# Mutating a minibinder against a DUF4440 domain-containing protein

The target is a DUF4440 domain-containing protein from Rhodobacterales.

Target sequence: MKLGLLSATMMFVASNAMAQHAHTSGSPSETGQSQFAAIAEIVTLLRDDQNTDWAQVDIKALRDHLVDMDNVTTRASVERTVDGMSVKFIVIGDQVVTASIRRMVLAHSPMLQGSSDWTVTAGEIEGGASMLVQVGSDEELNQVLGLGFFGLMTIGAHHQQHHLMIATGRSPH

Starting binder: MSEAAREDAKQWRYTVDYYFGDEGVELFDEFIDLLLNGEITEEDVAYYGRYLPLVVEFFYNRYIKELLQ

Structure prediction before any mutation:
């Protein structure tokens, strides 16, 4: 099945400063505002693109992904252990949050590995997921420790591009 | 290399399913079958790369680039 997908035009997503508003609080405490801001960014891109196939647009799928992101960022517990050049993150939540953790960690780990020089292994565990990052130098180790789990979850994602893919790519045919 | 490619494919399949659902997985499985059977061509890389660019880029750099030089 080789179907033409308009995702190529979606990949020309312009980085803009709308998601970069600096707020002194720095807190992601207003989940609904954060979700609407992320959705609004995508809506703007879709409306500005004359090639948008509106029949394929699925904002609900994007919203569901943003809920997973919110559950992980606001409700998960993260423990970190270091063993030599390996850093292991144990990410745990209650029953609802557990599902979001597993989806997010397992889906992201190949992209993190592909965008780095690191070996990244993810797995399901009781109550959530684990992510193991193996690096090759003290400098890389310090970077991973400084970024932490939440910082690492942003590497390789290209969030705007992935949000467009989710909003338009659930039916690439 | 084949075992490593299968391991990577297993993990990436989950990622593709999450972002693209069943239709994305169908394209991914086609791509991986061509790779593992040694039938992958530059035209295939270009074709699947339009629909699954991050995924295809990953496998190209690790498993395909050397075969097509």
């Amino acid at each position: 099945m080789k179907l033409g997908l308009l995702s190529a035009t979606m990949m020309f997503v312009a980085s803009n400063a709308m998601a970069q508003h600096a707020h002194t609080s720095g807190s992601p405490s207003e989940t609904g505002q954060s979700q609407f801001a992320a959705i609004a960014e995508i809506v703007t891109l879709l409306r500005d693109d004359q090639n948008t196939d509106w029949a394929q647009v699925d904002i609900k799928a994007l919203r569901d992904h943003l809920v997973d992101m919110d559950n992980v960022t606001t409700r998960a517990s993260v423990e970190r252990t270091v063993d030599g050049m390996s850093v292991k993150f144990i990410v745990i939540g209650d029953q609802v949050v557990t599902a979001s953790i597993r989806r997010m960690v397992l889906a992201h780990s190949p992209m993190l590995q592909g965008s780095s020089d690191w070996t990244v292994t993810a797995g399901e565990i009781e109550g959530g997921a684990s992510m193991l990052v193996q690096v090759g130098s003290d400098e890389e180790l310090n970077q991973v420790l400084g970024l932490g789990f939440f910082g690492l979850m942003t590497i390789g994602a290209h969030h705007q591009q992935h949000h467009l893919m989710i909003a338009t790519g659930r039916s690439p045919h | 290399m084949s075992e490593a490619a299968r391991e990577d494919a297993k993990q990436w399949r989950y990622t593709v399913d999450y972002y693209f659902g069943d239709e994305g997985v169908e394209l991914f499985d086609e791509f991986i079958d061509l790779l593992l059977n040694g039938e992958i061509t530059e035209e295939d890389v270009a074709y699947y790369g339009r629909y699954l660019p991050l995924v295809v880029e990953f496998f190209y750099n690790r498993y395909i680039k050397e075969l097509l030089q």

Every structure and outcome here is a computational prediction, untested by experiment.

## Step 1: W12L+Y14V+L54E

The W12L+Y14V+L54E variant is likely to bind far less avidly than the starting design, our first template. In that template, binder W12 rests on target P110 and M111, binder Y14 on target R103, L106 and A107, and binder L54 on target H162. The variant cannot be placed reliably. Shrinking two aromatic side chains may remove important packing, but the three mutations cannot be judged separately. The template stays.

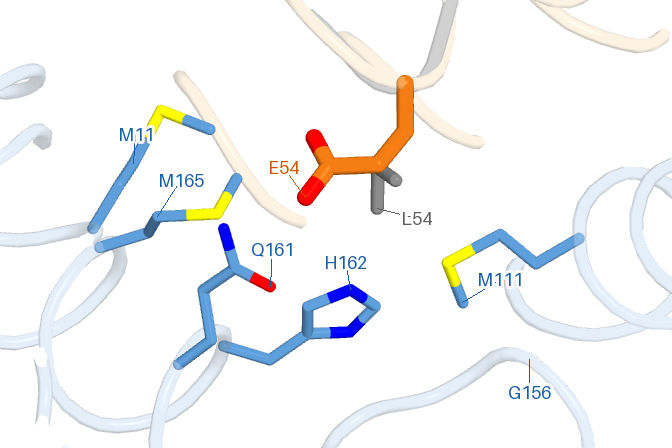
L54E near target M111, Q161 and H162, with the variant laid onto the template's pose, the old side chain gray, the new one orange and target residues blue. Only one of the repeated predictions is pictured each time, with dashes for its possible hydrogen bonds; the text counts only contacts that most of the models share.

## Step 2: E23D

The E23D variant's predicted affinity is about the same. Binder E23, in helix 2, hydrogen-bonds to target S171 and lies against S171 and P172. The shorter aspartate loses P172 but keeps the bond, which suggests that either acid serves beside this loop. E23 is retained.

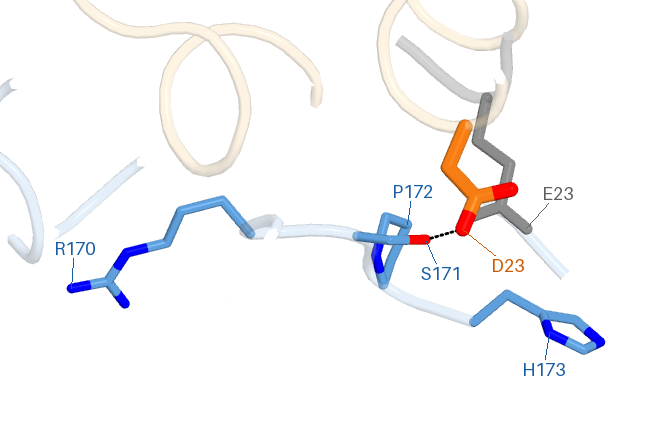
E23D beside target S171 and P172.

## Step 3: R62I

According to the prediction, R62I makes the binder worse at holding the target. Binder R62, in helix 4, only grazes target Q113 and G114, yet isoleucine leaves the binding mode uncertain. A long polar side chain may suit this edge better, though such light contacts explain little. R62 stays.

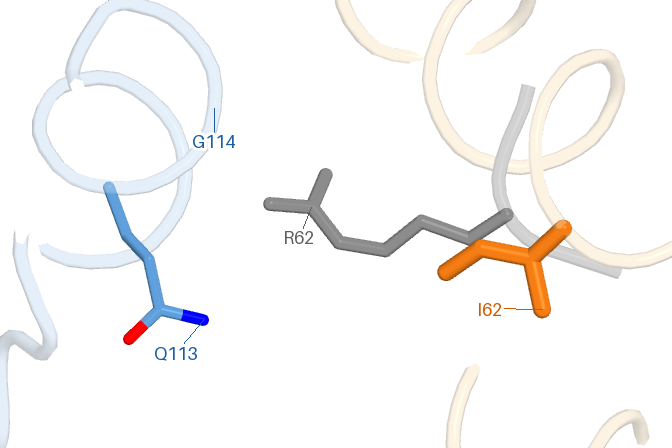
R62I near target Q113 and G114.

## Step 4: F20S

The F20S variant gains predicted affinity. Binder F20, in helix 1, packs against target M165, whereas serine just brushes M165 and R170. The binder also shifts, and in the new pose its Y18 backbone hydrogen-bonds to target R170 and its R62 to the backbone of target Q113. Removing the bulky ring may let it settle more favorably. F20S becomes the template.

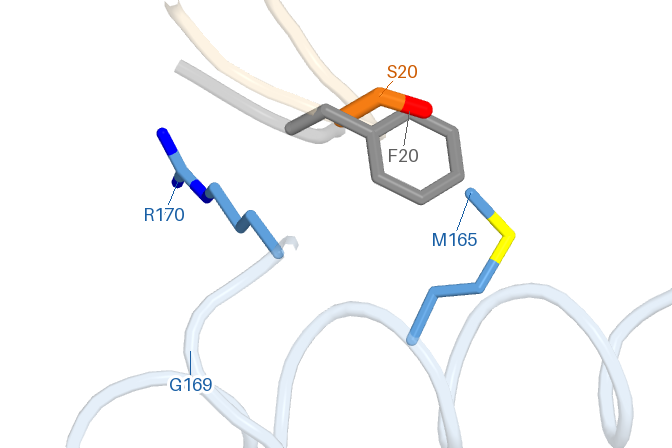
F20S beside target M165, G169 and R170.

## Step 5: D8S+S20N+G21P+R62S

In silico, D8S+S20N+G21P+R62S should sharply lower affinity. Binder N20 gains a hydrogen bond to the target's G169 backbone and packs on R170 and S171. But the pose moves, binder P21 loses glycine's light touch on target R170, and target Q113 loses its contacts with binder positions 8, 58 and 62. Those losses may outweigh the new bond, and proline may strain the binder's loop. The template is unchanged.

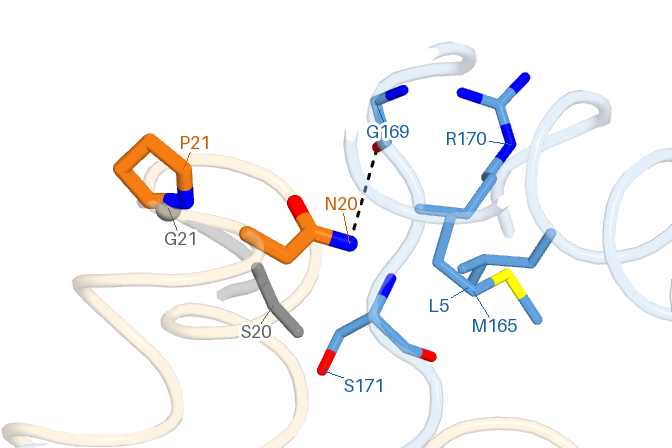
S20N and G21P near target M165, G169, R170 and S171.

## Step 6: Y14K+S20L+R50K+V55A

The Y14K+S20L+R50K+V55A variant is likely to bind far less avidly than the template. Binder K14 keeps target L106 but loses R103 and A107, and binder R62 loses its bond to target Q113. Packing gained elsewhere, including binder L20 on target M165, apparently cannot compensate. Binder positions 50 and 55 make no lasting target contact before or after. None of these mutations is kept.

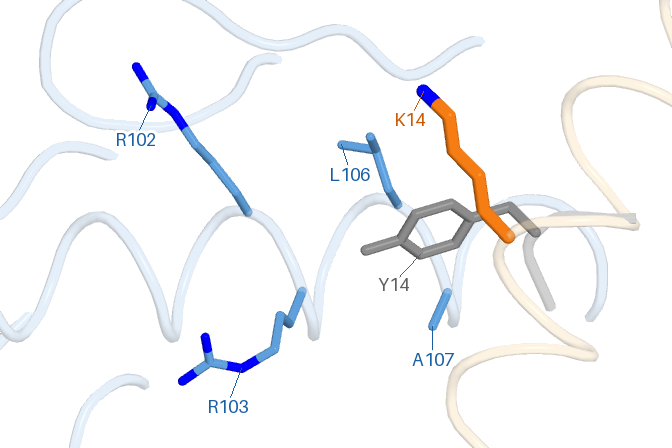
Y14K beside target R103, L106 and A107.

## Step 7: W12V

The W12V variant's computed affinity falls steeply. Binder W12 covers target P110 and M111, but valine reaches only P110. The pose shifts, and binder Y19 also loses M111, while binder L54 picks up target Q161 and H162. Tryptophan's broad ring seems to anchor helix 1 on this hydrophobic patch, and it stays.

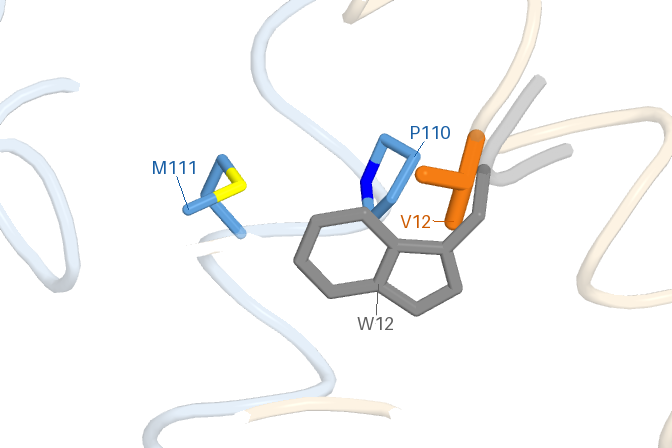
W12V against target P110 and M111.

## Step 8: Y19L

According to the prediction, Y19L weakens the binder's hold. Binder Y19 spans target M111, H162 and I166. Leucine keeps I166 and adds M165 but gives up the other two. Tyrosine's length probably matters because it bridges two target helices. Y19 remains.

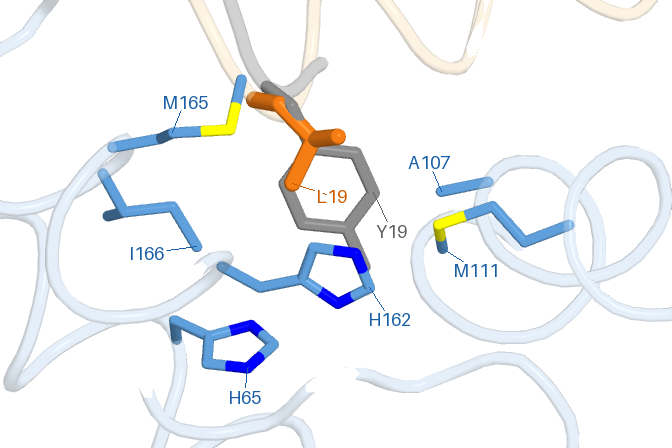
Y19L among target M111, H162, M165 and I166.

## Step 9: Y14K

The Y14K variant loses a great deal of predicted affinity. As in step 6, binder K14 holds only target L106, losing R103 and A107, even though binder Y18 gains packing on target M104. Lysine lacks a flat face to lay on the helix, and its charge may be unwelcome near target R103. This mutation alone could account for step 6. Y14 stays.

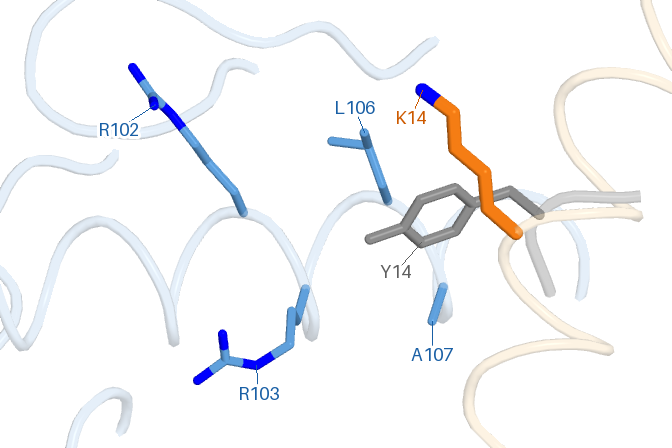
Y14K near target R102, R103, L106 and A107.

## Step 10: Q11R+Y19F+E23D+P53T

In silico, Q11R+Y19F+E23D+P53T should greatly reduce affinity. In the template, binder Q11 skims target P110 and V120 to A122, binder Y19 and E23 pack on the target, and binder P53 has no stable contact. The variant yields no dependable complex. E23D was neutral on the earlier template, so suspicion falls on the others, but we cannot single out Y19's lost hydroxyl. The template stands.

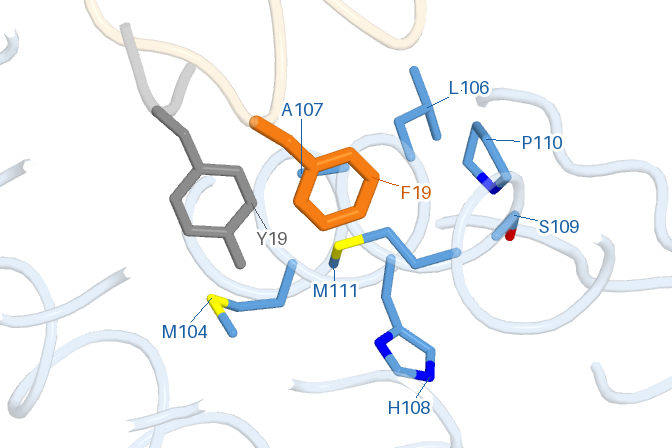
Y19F near target A107, P110 and M111, with the variant laid onto the template's pose.

## Step 11: Y19M+R50E+P53T+F58W

The Y19M+R50E+P53T+F58W variant is likely to bind far less avidly than the template. It replaces the binder's bridging Y19 and enlarges its F58, which lies on target Q113 and G114. Binder R50 and P53 have no consistent target partners. With no trustworthy pose for the variant, disrupted aromatic packing is only a guess. Nothing carries forward.

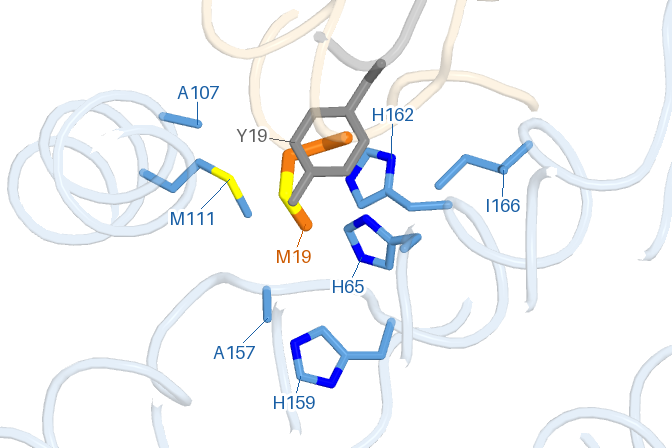
Y19M near target M111, H162 and I166.

## Step 12: E23Y

The E23Y variant's modelled affinity decreases. In this template, binder E23 packs on target P172. Tyrosine loses that contact and merely grazes target R170 as the pose shifts. Since aspartate was tolerated, the loop may prefer a modest acidic side chain to a large ring. E23 stays.

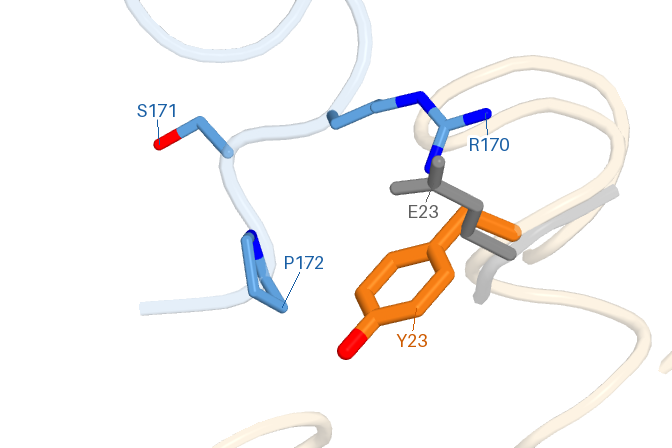
E23Y beside target R170, S171 and P172.

## Step 13: T15V+G24L+P53D

According to the prediction, T15V+G24L+P53D makes the binder much worse at holding the target. Binder T15 packs on target A107 and M111 and hydrogen-bonds to the A107 backbone. Valine has a similar shape but no hydroxyl for that bond. Leucine may crowd the spot where binder G24 just meets target P172, while binder P53 has no settled contact to lose. The variant's placement is uncertain, so these remain hypotheses, and the template is kept.

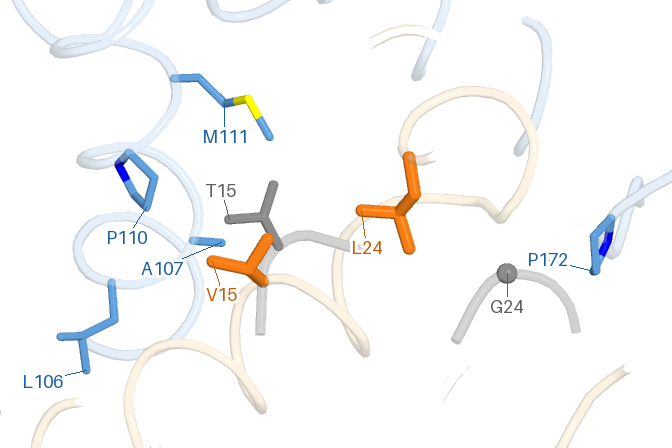
T15V and G24L near target A107, M111 and P172.

## Step 14: Y18W+L27Y+R50L

The Y18W+L27Y+R50L variant loses much of its predicted affinity. Binder Y18 hydrogen-bonds to target H65 and nestles against H65, R103 and A107. Binder L27 rests on target P172, and binder R50 has no regular partner. Larger rings at 18 and 27 may not fit, but the variant gives no convincing pose to inspect. It is set aside.

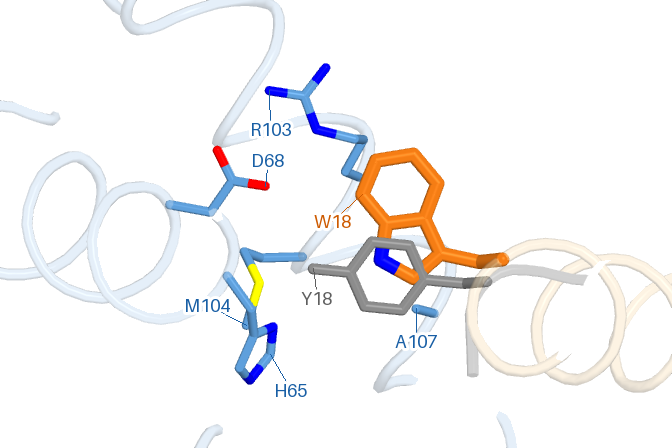
Y18W near target H65, R103 and A107, with the variant laid onto the template's pose.

## Step 15: D8E+L54E+E66K

In silico, D8E+L54E+E66K should raise affinity. Binder D8 only brushes target Q113, while the longer E8 hydrogen-bonds to it. Binder L54 packs on target M111 and H158, whereas E54 hydrogen-bonds to H158 and H162 and packs on H162. Binder position 66 stays out of steady contact.

Glutamate's reach and hydrogen-bond acceptors plausibly suit both sites, though neither mutation is tested alone. The result also suggests that step 1 suffered from its aromatic losses rather than from L54E. This variant becomes the template.

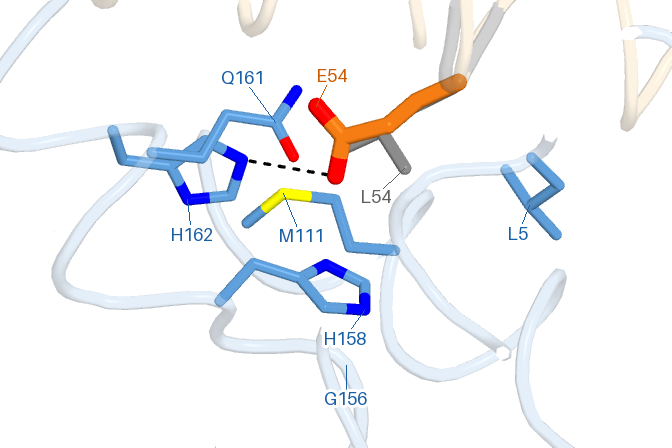
L54E beside target M111, H158 and H162.

## Step 16: Y18H+E54D+F58G

The Y18H+E54D+F58G variant is likely to bind far less avidly than the template. Binder H18 keeps target A107 and the backbone bond to R170, but loses H65 and R103. Binder D54 still bonds to target H162, without the packing or the H158 bond. Binder G58 hardly reaches target G114 and loses Q113. All three residues are smaller, and the loss of reach probably adds up. The template holds.

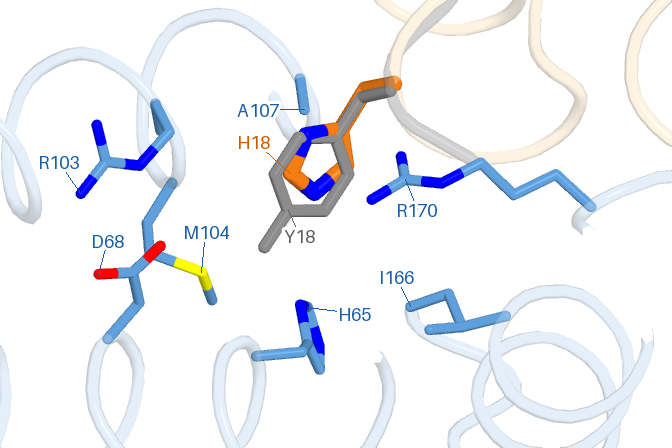
Y18H near target H65, R103, A107 and R170.

## Step 17: Y14L+G21V+E57Q

The Y14L+G21V+E57Q variant's expected affinity drops sharply. It removes the binder's Y14 ring from target R103, L106 and A107, and puts a branched residue at binder G21, next to target R170. Binder E57 has no persistent contact. No clear binding mode emerges. The result fits the other Y14 replacements, although losing the flexible glycine may contribute. The template stays.

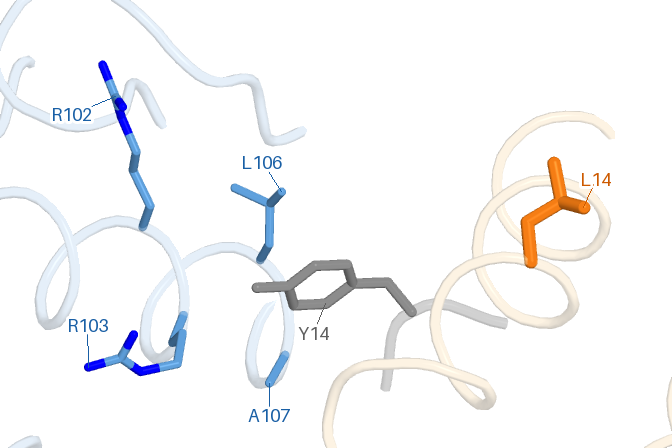
Y14L near target R103, L106 and A107, with the variant laid onto the template's pose.

## Step 18: A5V+E7A+R50K+L68F

According to the prediction, A5V+E7A+R50K+L68F makes the binder better at holding the target. None of these binder positions contacts the target steadily, before or after. The pose shifts, and binder T15 gains a hydrogen bond to the target's L106 backbone. The effect seems indirect, and the contacts do not reveal which mutation is responsible. All four are kept.

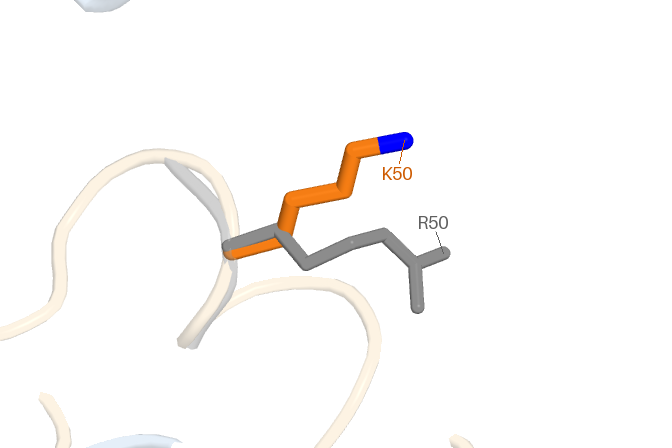
R50K, with the old binder laid onto the new pose and no target residue close enough to draw.

## The resulting design

The best design overall comes from step 18 and carries A5V+E7A+D8E+F20S+R50K+L54E+E66K+L68F. Its interface is modelled with confidence, and it is predicted to bind far better than the starting design.

Final binder: MSEAVRAEAKQWRYTVDYYSGDEGVELFDEFIDLLLNGEITEEDVAYYGKYLPEVVEFFYNRYIKKLFQ

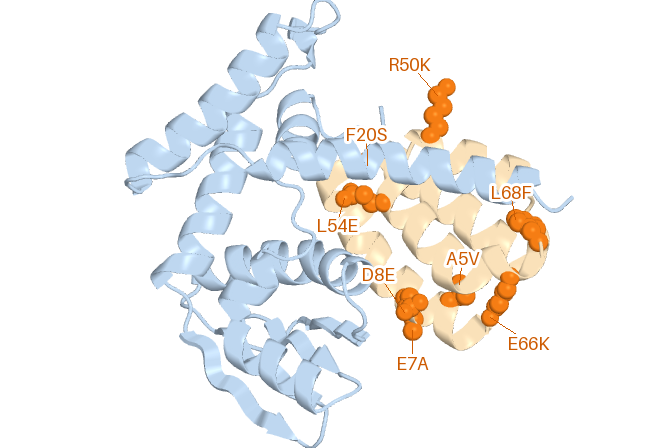
The whole final complex, with the target pale blue, the binder pale orange and side chains that differ from the start as orange spheres.

## What this target wants

The predictions favor an aromatic face on binder helix 1: W12 over target P110 and M111, Y14 along target R103, L106 and A107, and Y19 between target M111, H162 and I166. Single mutations support keeping each of these rings. Binder Y18, bonded to target H65, and T15, bonded to the target's L106 and A107 backbone, also look important, though they were only changed in combinations.

Around that core, the favored design is more polar. Binder E8 reaches target Q113, binder E54 reaches target H162, and binder Q11 bonds to the target's A122 backbone. In helix 4, the predictions also favor keeping F58 on target Q113 and G114, and R62 over isoleucine. Near the target's R170 to H173 loop, they favor a small serine at binder position 20, glycine at 21, whose backbone bonds to R170, and an acid at 23. Binder L27 and Y51 complete the packing on target P172 and H173.

The models argue against shrinking the core aromatics, placing lysine at binder position 14, or putting large rings at 20 or 23. A new contact does not guarantee higher predicted affinity, and mutations outside the contact surface can still change how the binder sits.